A protein surface that mixes exposed hydrophobic side chains with charged and polar groups poses a chemical problem. A binder must cover the greasy parts without stripping water from polar groups for which it offers no partner. Here that surface belongs to a phage protein, and the binder is a helical miniprotein of 77 residues. All structures and binding effects below are inferred by computation rather than observed.

Target sequence: MKENKVITLIIGENEINFEPNIIAYNSMINDMTMDNKIVPIVTYLRRIVWPASKAALDELLQIPGAAMQMVERVNAEYAPKLDIEIKN

Starting binder: SRRIYFRLLRELIKEKGYKNLSELSSRETRQLFNDFLEYVGRKLGMSIKQLGDNYDEIHDAFDEYVEIVVEAERRAQ

Structure prediction before any mutation:
């Protein structure tokens, strides 16, 4: 059974634990549109946060731009850049 | 339905050998939920997309079952 990575963000005095999974990640990507990015991102963060970090997350989400900044840092770890080459 | 998810979670908890859900840490509870998602997908033949489409329903069922069991455990001692 595959272990899910725990990603801990420290934002000021808050320590927020996230544990992503591929189901939630793919759902976020599939729901994003040119006109609707924030709602899928907020939904994703709420789906993957540990129960103990939920209150702190909800407070941070009141800050404009916080969802985007948090998901960018989480995805840097969860969905890292791959070294992809084409074979001729 | 909610009843199917309760049955599957009960089976998973028994398979994992947990005696008291009230004793699980936040990490253990989160891991149980992630294991539950995979279990639901395997037992009901749901794709990753279907699991994502039903994510909140599955998550709500998980939370409700855990709350019911934890409350029952605390009433017992």
């Amino acid at each position: 059974m595959k272990e899910n990575k725990v990603i801990t963000l420290i934002i000021g005095e808050n320590e927020i634990n996230f544990e992503p999974n591929i189901i939630a990640y793919n759902s976020m990507i599939n729901d994003m549109t040119m006109d609707n990015k924030i709602v899928p991102i907020v939904t994703y963060l709420r789906r993957i946060v540990w129960p103990a970090s939920k209150a702190a997350l909800d407070e941070l989400l009141q800050i404009p731009g916080a969802a985007m900044q948090m998901v960018e840092r989480v995805n840097a770890e969860y969905a890292p850049k791959l070294d992809i080459e084409i074979k001729n | 339905s909610r009843r199917i998810y309760f049955r599957l979670l009960r089976e998973l908890i028994k398979e994992k050998g947990y005696k008291n859900l009230s004793e699980l840490s936040s990490r253990e509870t989160r891991q149980l939920f992630n294991d539950f998602l995979e279990y639901v997908g395997r037992k009901l033949g749901m794709s990753i997309k279907q699991l994502g489409d039903n994510y909140d329903e599955i998550h709500d069922a998980f939370d409700e079952y855990v709350e019911i069991v934890v409350e029952a455990e605390r009433r017992a001692q």

The binder meets the target with its second and third helices. Each variant is made from the incumbent, the best design up to that point, and compared with it. Residues belong to the binder unless identified as the target's.

## Variant 1: R27Q/L51F

R27 on helix 2 lies against target W50, and L51 on helix 3 against target I23. The predicted effect of R27Q/L51F is a large loss of binding, so the starting design remains the incumbent. Q27 only grazes target E3, while F51 still meets target I23. Nearby, R30 gives up its hydrogen bonds to the target backbone and forms a salt bridge with target E19. Either edit could be responsible for the loss.

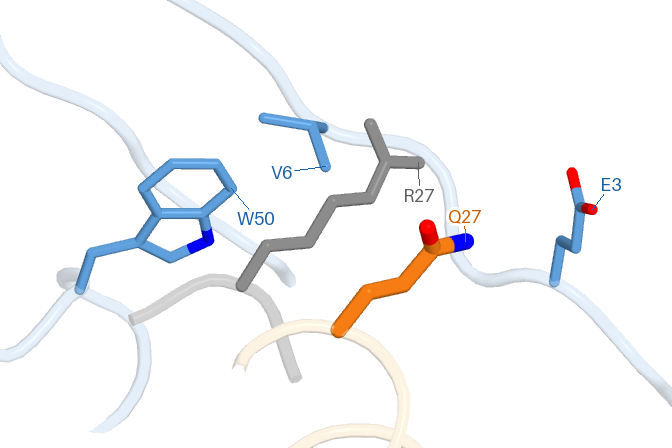
R27Q beside target E3, V6 and W50, with the old side chain in gray, the new one in orange and target residues in blue. In every panel, a dashed line is a polar contact in that particular model; only those that persist from model to model count as bonds in the text.

## Variant 2: L37E

L37 on helix 2 also rests on target I23. L37E appears to hurt predicted binding severely and is discarded. The complex can no longer be modelled with confidence. A plausible reason is that a carboxylate pays heavily to shed water beside an isoleucine, which offers nothing to balance the charge.

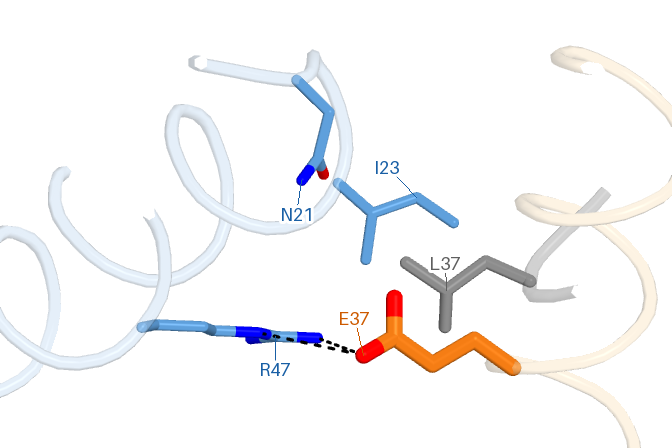
L37E with target N21, I23 and R47.

## Variant 3: E38D/L51Y

E38 on helix 2 has no consistent partner, whereas L51 touches target I23. In the E38D/L51Y variant, computed binding is greatly diminished, and neither edit is kept. Y51 maintains contact with target I23 and D38 brushes it, but R27 leaves target W50 and R30 loses its bonds to the target backbone. The resemblance to the first variant suggests that a ring at position 51 shifts the interface, although neither variant tests this alone.

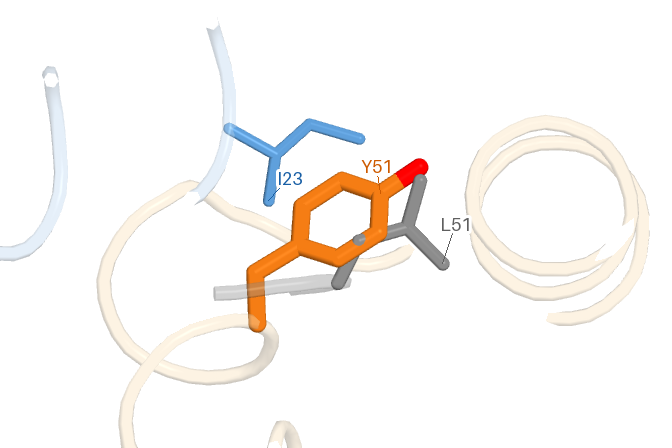
L51Y next to target I23.

## Variant 4: R30M

R30 on helix 2 hydrogen-bonds to the backbone of target E19 and R47, and lies along target E19, I48 and W50. Grafting R30M onto the incumbent improves its predicted grip, and this variant takes over. M30 preserves the packing without the hydrogen bonds, and Y55 also loses a bond to the backbone of target R47. Methionine probably supplies the useful nonpolar length of arginine without the cost of partly burying a charge.

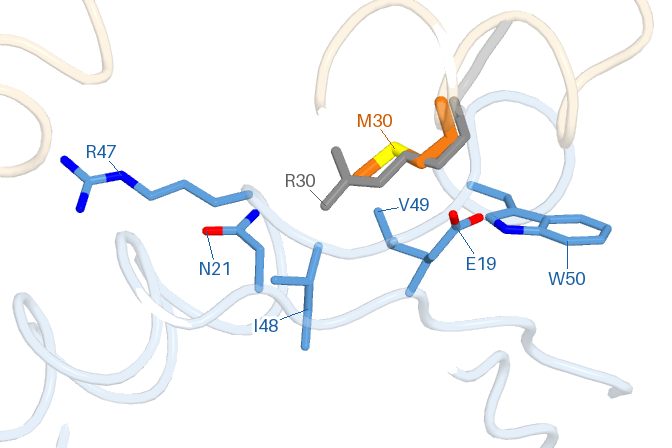
R30M among target E19, R47, I48 and W50.

## Variant 5: D56Y

D56 on helix 3 forms a salt bridge with target R47. D56Y sharply reduces modelled engagement relative to the incumbent and is rejected. No reliable bound arrangement emerges. Tyrosine removes the negative charge and adds bulk, so losing the ion pair is a likely cause, though crowding could contribute.

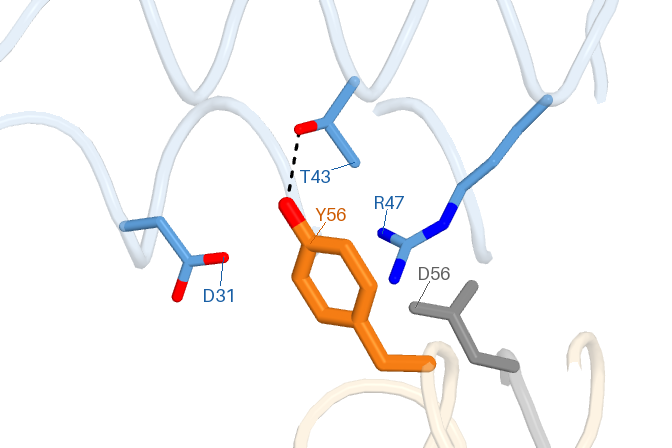
D56Y near target D31, T43 and R47.

## Variant 6: S26W

S26 on helix 2 touches target W50 and hydrogen-bonds to the backbone of target A52. S26W seems to do great harm to predicted binding, and serine stays. The binder's placement becomes too uncertain to assign contacts. Two tryptophans can stack favorably, but this position may lack the room or geometry for it.

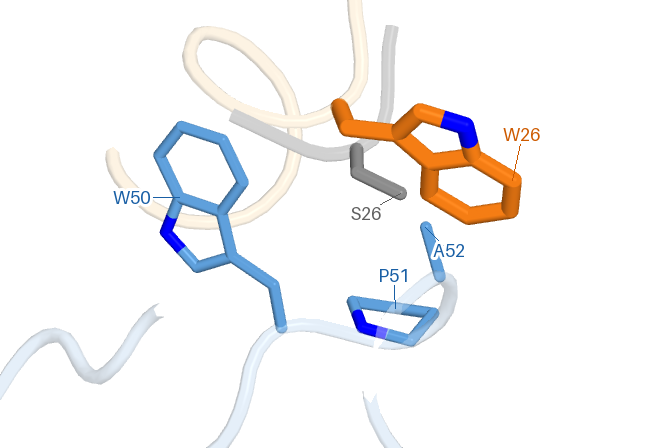
S26W alongside target W50, P51 and A52.

## Variant 7: M30N

M30 spans target E19, I48 and W50. With M30N, expected binding is much diminished, so methionine is retained. Of those partners, N30 reaches only target W50. Asparagine is presumably too short and too polar to cover the same surface.

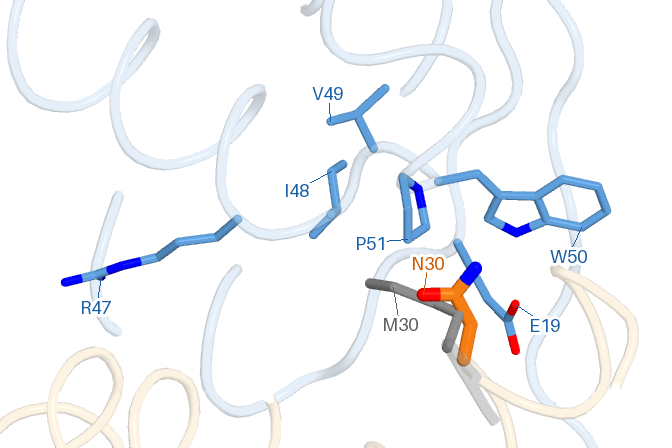
M30N amid target E19, I48, W50 and P51.

## Variant 8: N34Q/I48K

N34 on helix 2 hydrogen-bonds to target N21, and the binder's own I48, on helix 3, contacts target I23. Introducing N34Q/I48K leaves the predicted grip about the same, and the incumbent stands. Q34 bonds to target N4 and the backbone of target E19, while K48 still meets target I23, probably through its methylene groups. R27 and M30 gain contacts too, a reminder that added contacts need not mean stronger computed binding.

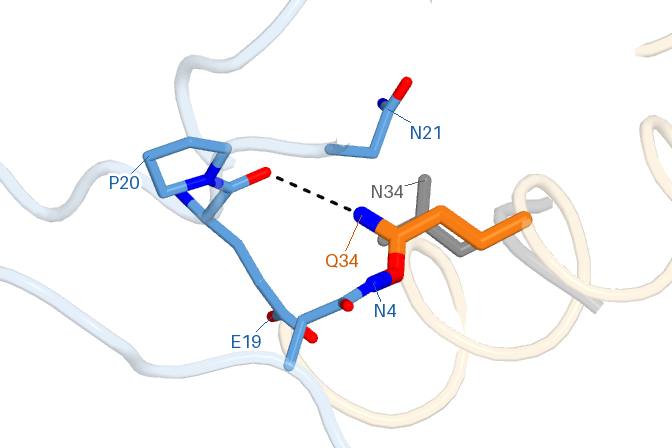
N34Q with target N4, E19, P20 and N21.

## Variant 9: S26D

Serine 26 sits against target W50 and bonds to the backbone of target A52. The effect of S26D is improved engagement in the model, and the edit joins R30M in the incumbent. D26 keeps those interactions and extends to target P51. Its neighbor R27 gains a bond to the backbone of target N4 and contact with target V6. A modestly larger polar side chain may seat this end of helix 2 more snugly.

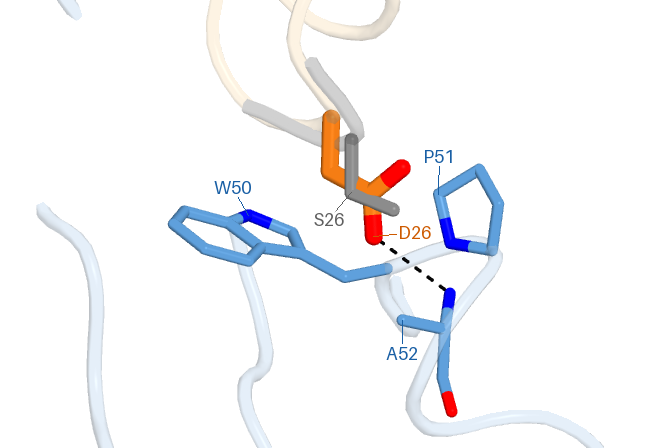
S26D beside target W50, P51 and A52.

## Variant 10: E38T/L51F

E38 now skims target K2, and L51 remains against target I23. E38T/L51F appears very damaging to computed binding, and both edits are dropped. The model yields no dependable complex. Suspicion again falls on a ring at position 51, but threonine is a poor helix former and could share the blame.

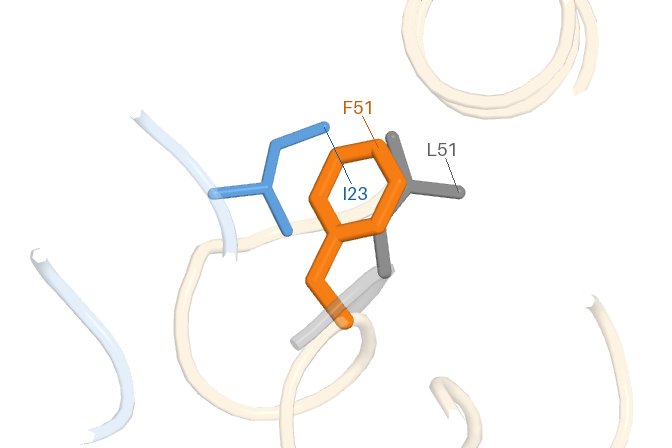
L51F next to target I23.

## Variant 11: E38F/I48K

This pair replaces E38, with its glancing contact to target K2, and binder I48, which adjoins target I23. In the E38F/I48K variant, predicted binding is enhanced, and both edits enter the incumbent. F38 and K48 each lie against target I23, while N34 switches its hydrogen bond from target N21 to target N4. Fuller burial of the isoleucine by phenylalanine is an attractive explanation, but neither edit is tested alone, so the gain belongs to the pair.

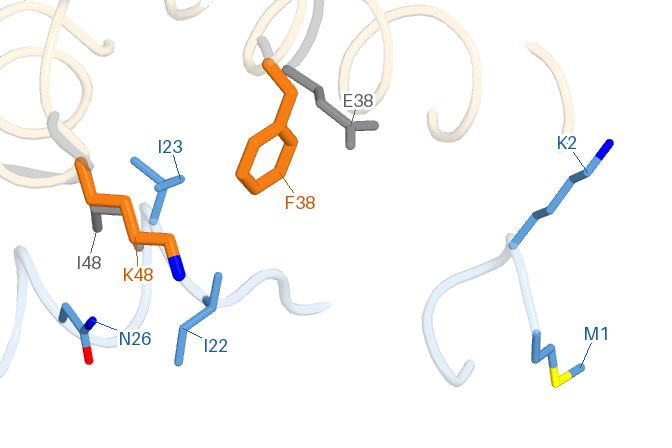
E38F and I48K with target K2, I22, I23 and N26.

## Variant 12: N34S/Y55I

N34 bonds to target N4, while Y55 on helix 3 bonds to target N21 and covers target I23, A24 and R47. Adding N34S/Y55I greatly loosens the modelled grip, and the incumbent is unchanged. S34 preserves the bond to target N4, but I55 retains only the contacts with target I23 and A24. New bonds from the G52 backbone to target S27 and from H59 to target R47 evidently do not compensate. Losing tyrosine's reach and hydroxyl is the likelier cause, though the paired edit leaves this open.

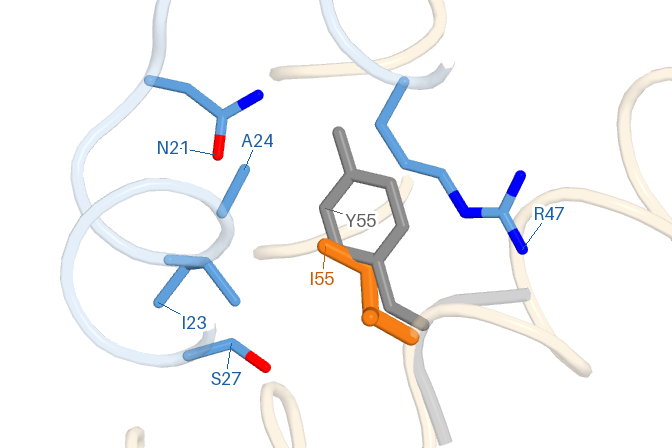
Y55I among target N21, I23, A24, S27 and R47.

## Variant 13: L37W/F38I

L37 and F38 both press against target I23. L37W/F38I reduces predicted engagement drastically and is set aside. How this variant would dock is uncertain. Both new residues are hydrophobic, which suggests that shape matters here as well as greasiness.

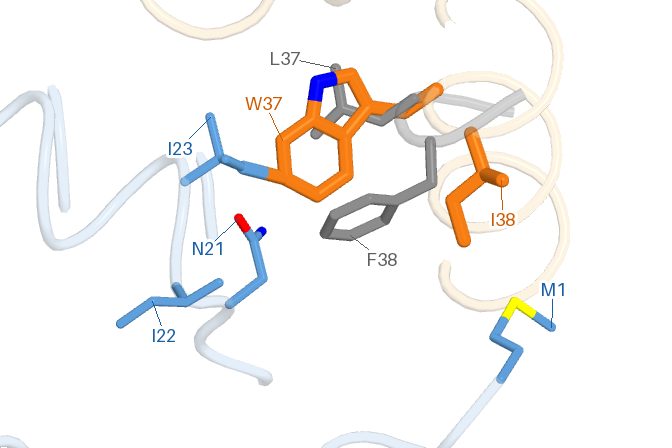
L37W and F38I near target N21, I22 and I23.

## Variant 14: L51Q

L51 contacts target I23 from helix 3. L51Q seems to hurt binding in the model, so leucine is kept. Q51 still touches the same isoleucine, and the contacts alone do not explain the decline. A polar amide is probably a poorer partner for hydrocarbon than leucine is.

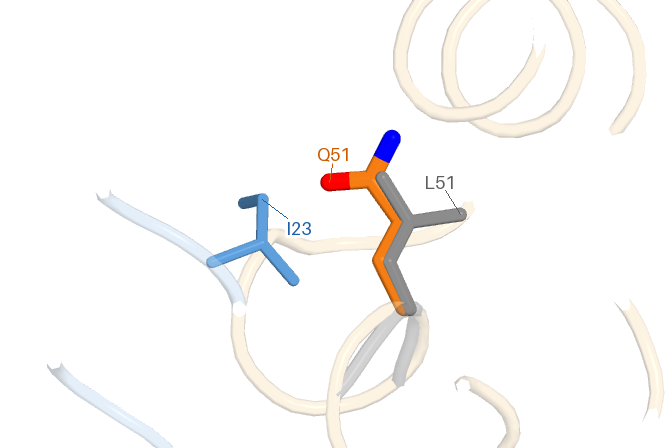
L51Q beside target I23.

## Variant 15: Y55N

Y55 combines its bond to target N21 with packing across target I23, A24 and R47. With Y55N, computed binding is severely diminished, and the edit is rejected. The binder cannot be placed reliably. This single edit supports the inference from variant 12: a small polar residue, like an aliphatic one, seems unable to perform both of tyrosine's jobs.

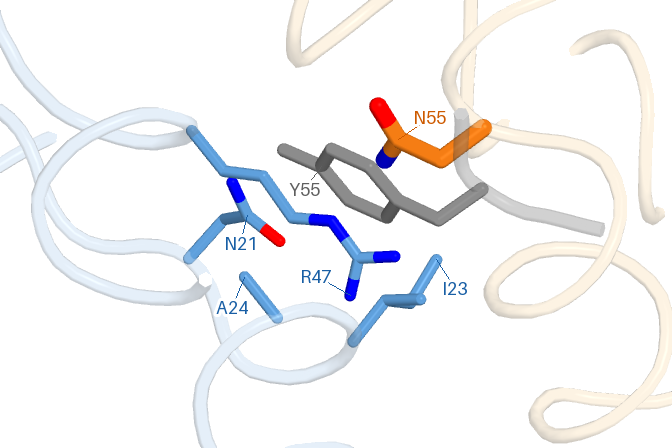
Y55N with target N21, I23, A24 and R47.

## Variant 16: R27A

In the incumbent, R27 forms a salt bridge with target E3, bonds to the backbone of target N4 and lies across target V6 and W50. Introducing R27A loosens the predicted grip, so arginine stays. A27 touches only target W50, and N34 returns from target N4 to target N21. Arginine probably contributes through both its long stem and its charged tip.

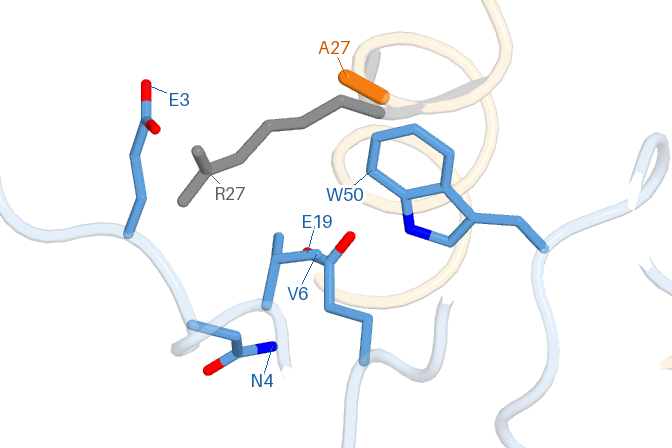
R27A near target E3, N4, V6 and W50.

## Variant 17: D26W

D26 contacts target W50 and P51 and bonds to the backbone of target A52. The modelled effect of D26W is a steep fall in engagement, and aspartate remains. W26 touches the same residues, but the backbone bond disappears, as does the bond between N34 and target N4. Together with S26W, this suggests that a compact hydrogen-bonding residue suits the position better than a large ring.

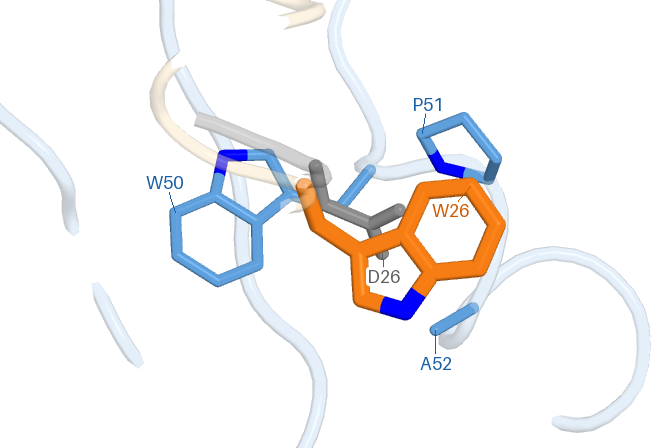
D26W alongside target W50, P51 and A52.

## Variant 18: M30Q

M30 now nestles against target E19, I48, W50 and P51. M30Q appears to weaken predicted binding greatly and is discarded. Q30 loses target I48 and P51, D26 loses its hold on target P51 and A52, and N34 no longer bonds to target N4. Glutamine is about as long as methionine, so this result and M30N together point to a need for nonpolar character as well as reach.

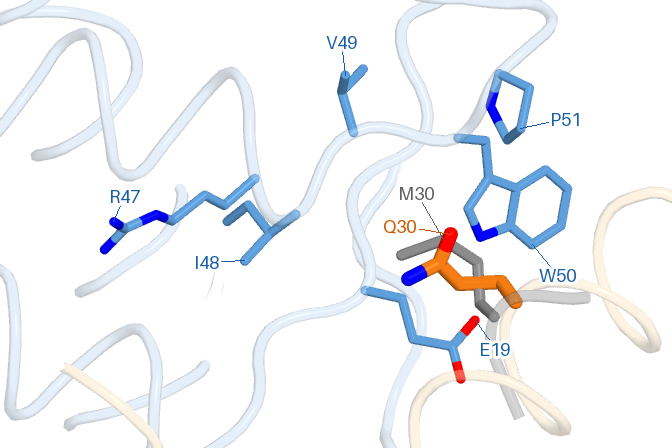
M30Q amid target E19, I48, W50 and P51.

## The final design and the target's preferences

The best design is variant 11, which carries S26D/R30M/E38F/I48K. Its interface is modelled with confidence, and it is predicted to bind far better than the starting design.

Final binder: SRRIYFRLLRELIKEKGYKNLSELSDRETMQLFNDFLFYVGRKLGMSKKQLGDNYDEIHDAFDEYVEIVVEAERRAQ

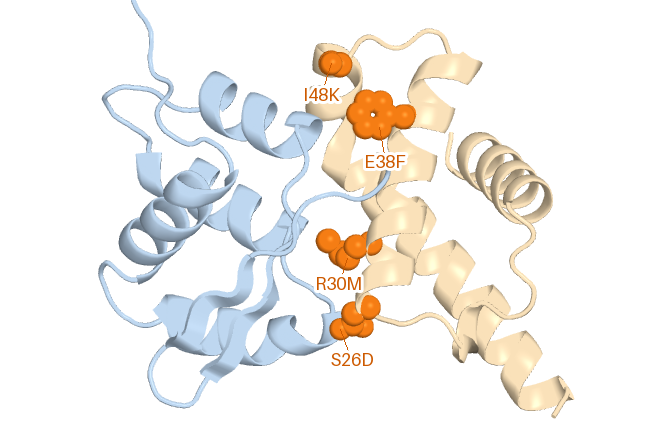
The final complex, with the target in pale blue, the binder in pale orange and side chains that differ from the start as orange spheres.

The predictions favor a binder that covers two hydrophobic patches. At the patch around target I48 and W50, they favor a long, flexible, nonpolar side chain at position 30, as methionine provides. Beside it, position 26 does best with a compact hydrogen-bonding residue, aspartate over serine, and position 27 with an arginine that reaches target E3.

Around target I23, the favored arrangement has leucines at 37 and 51, together with F38 and K48, which are supported only as a pair. Y55 supplies both a ring for packing and a hydroxyl for target N21, and D56 supplies a negative charge for target R47. Position 34 bonds to nearby target asparagines and may accept glutamine as well as asparagine.

The predictions argue against tryptophan at 26, alanine at 27, polar amides at 30 or 51, a negative charge at 37, a small residue at 55 and tyrosine in place of the acid at 56. Rings at 51 and a reshaped pair at 37 and 38 also look unfavorable, although that evidence comes only from combined edits.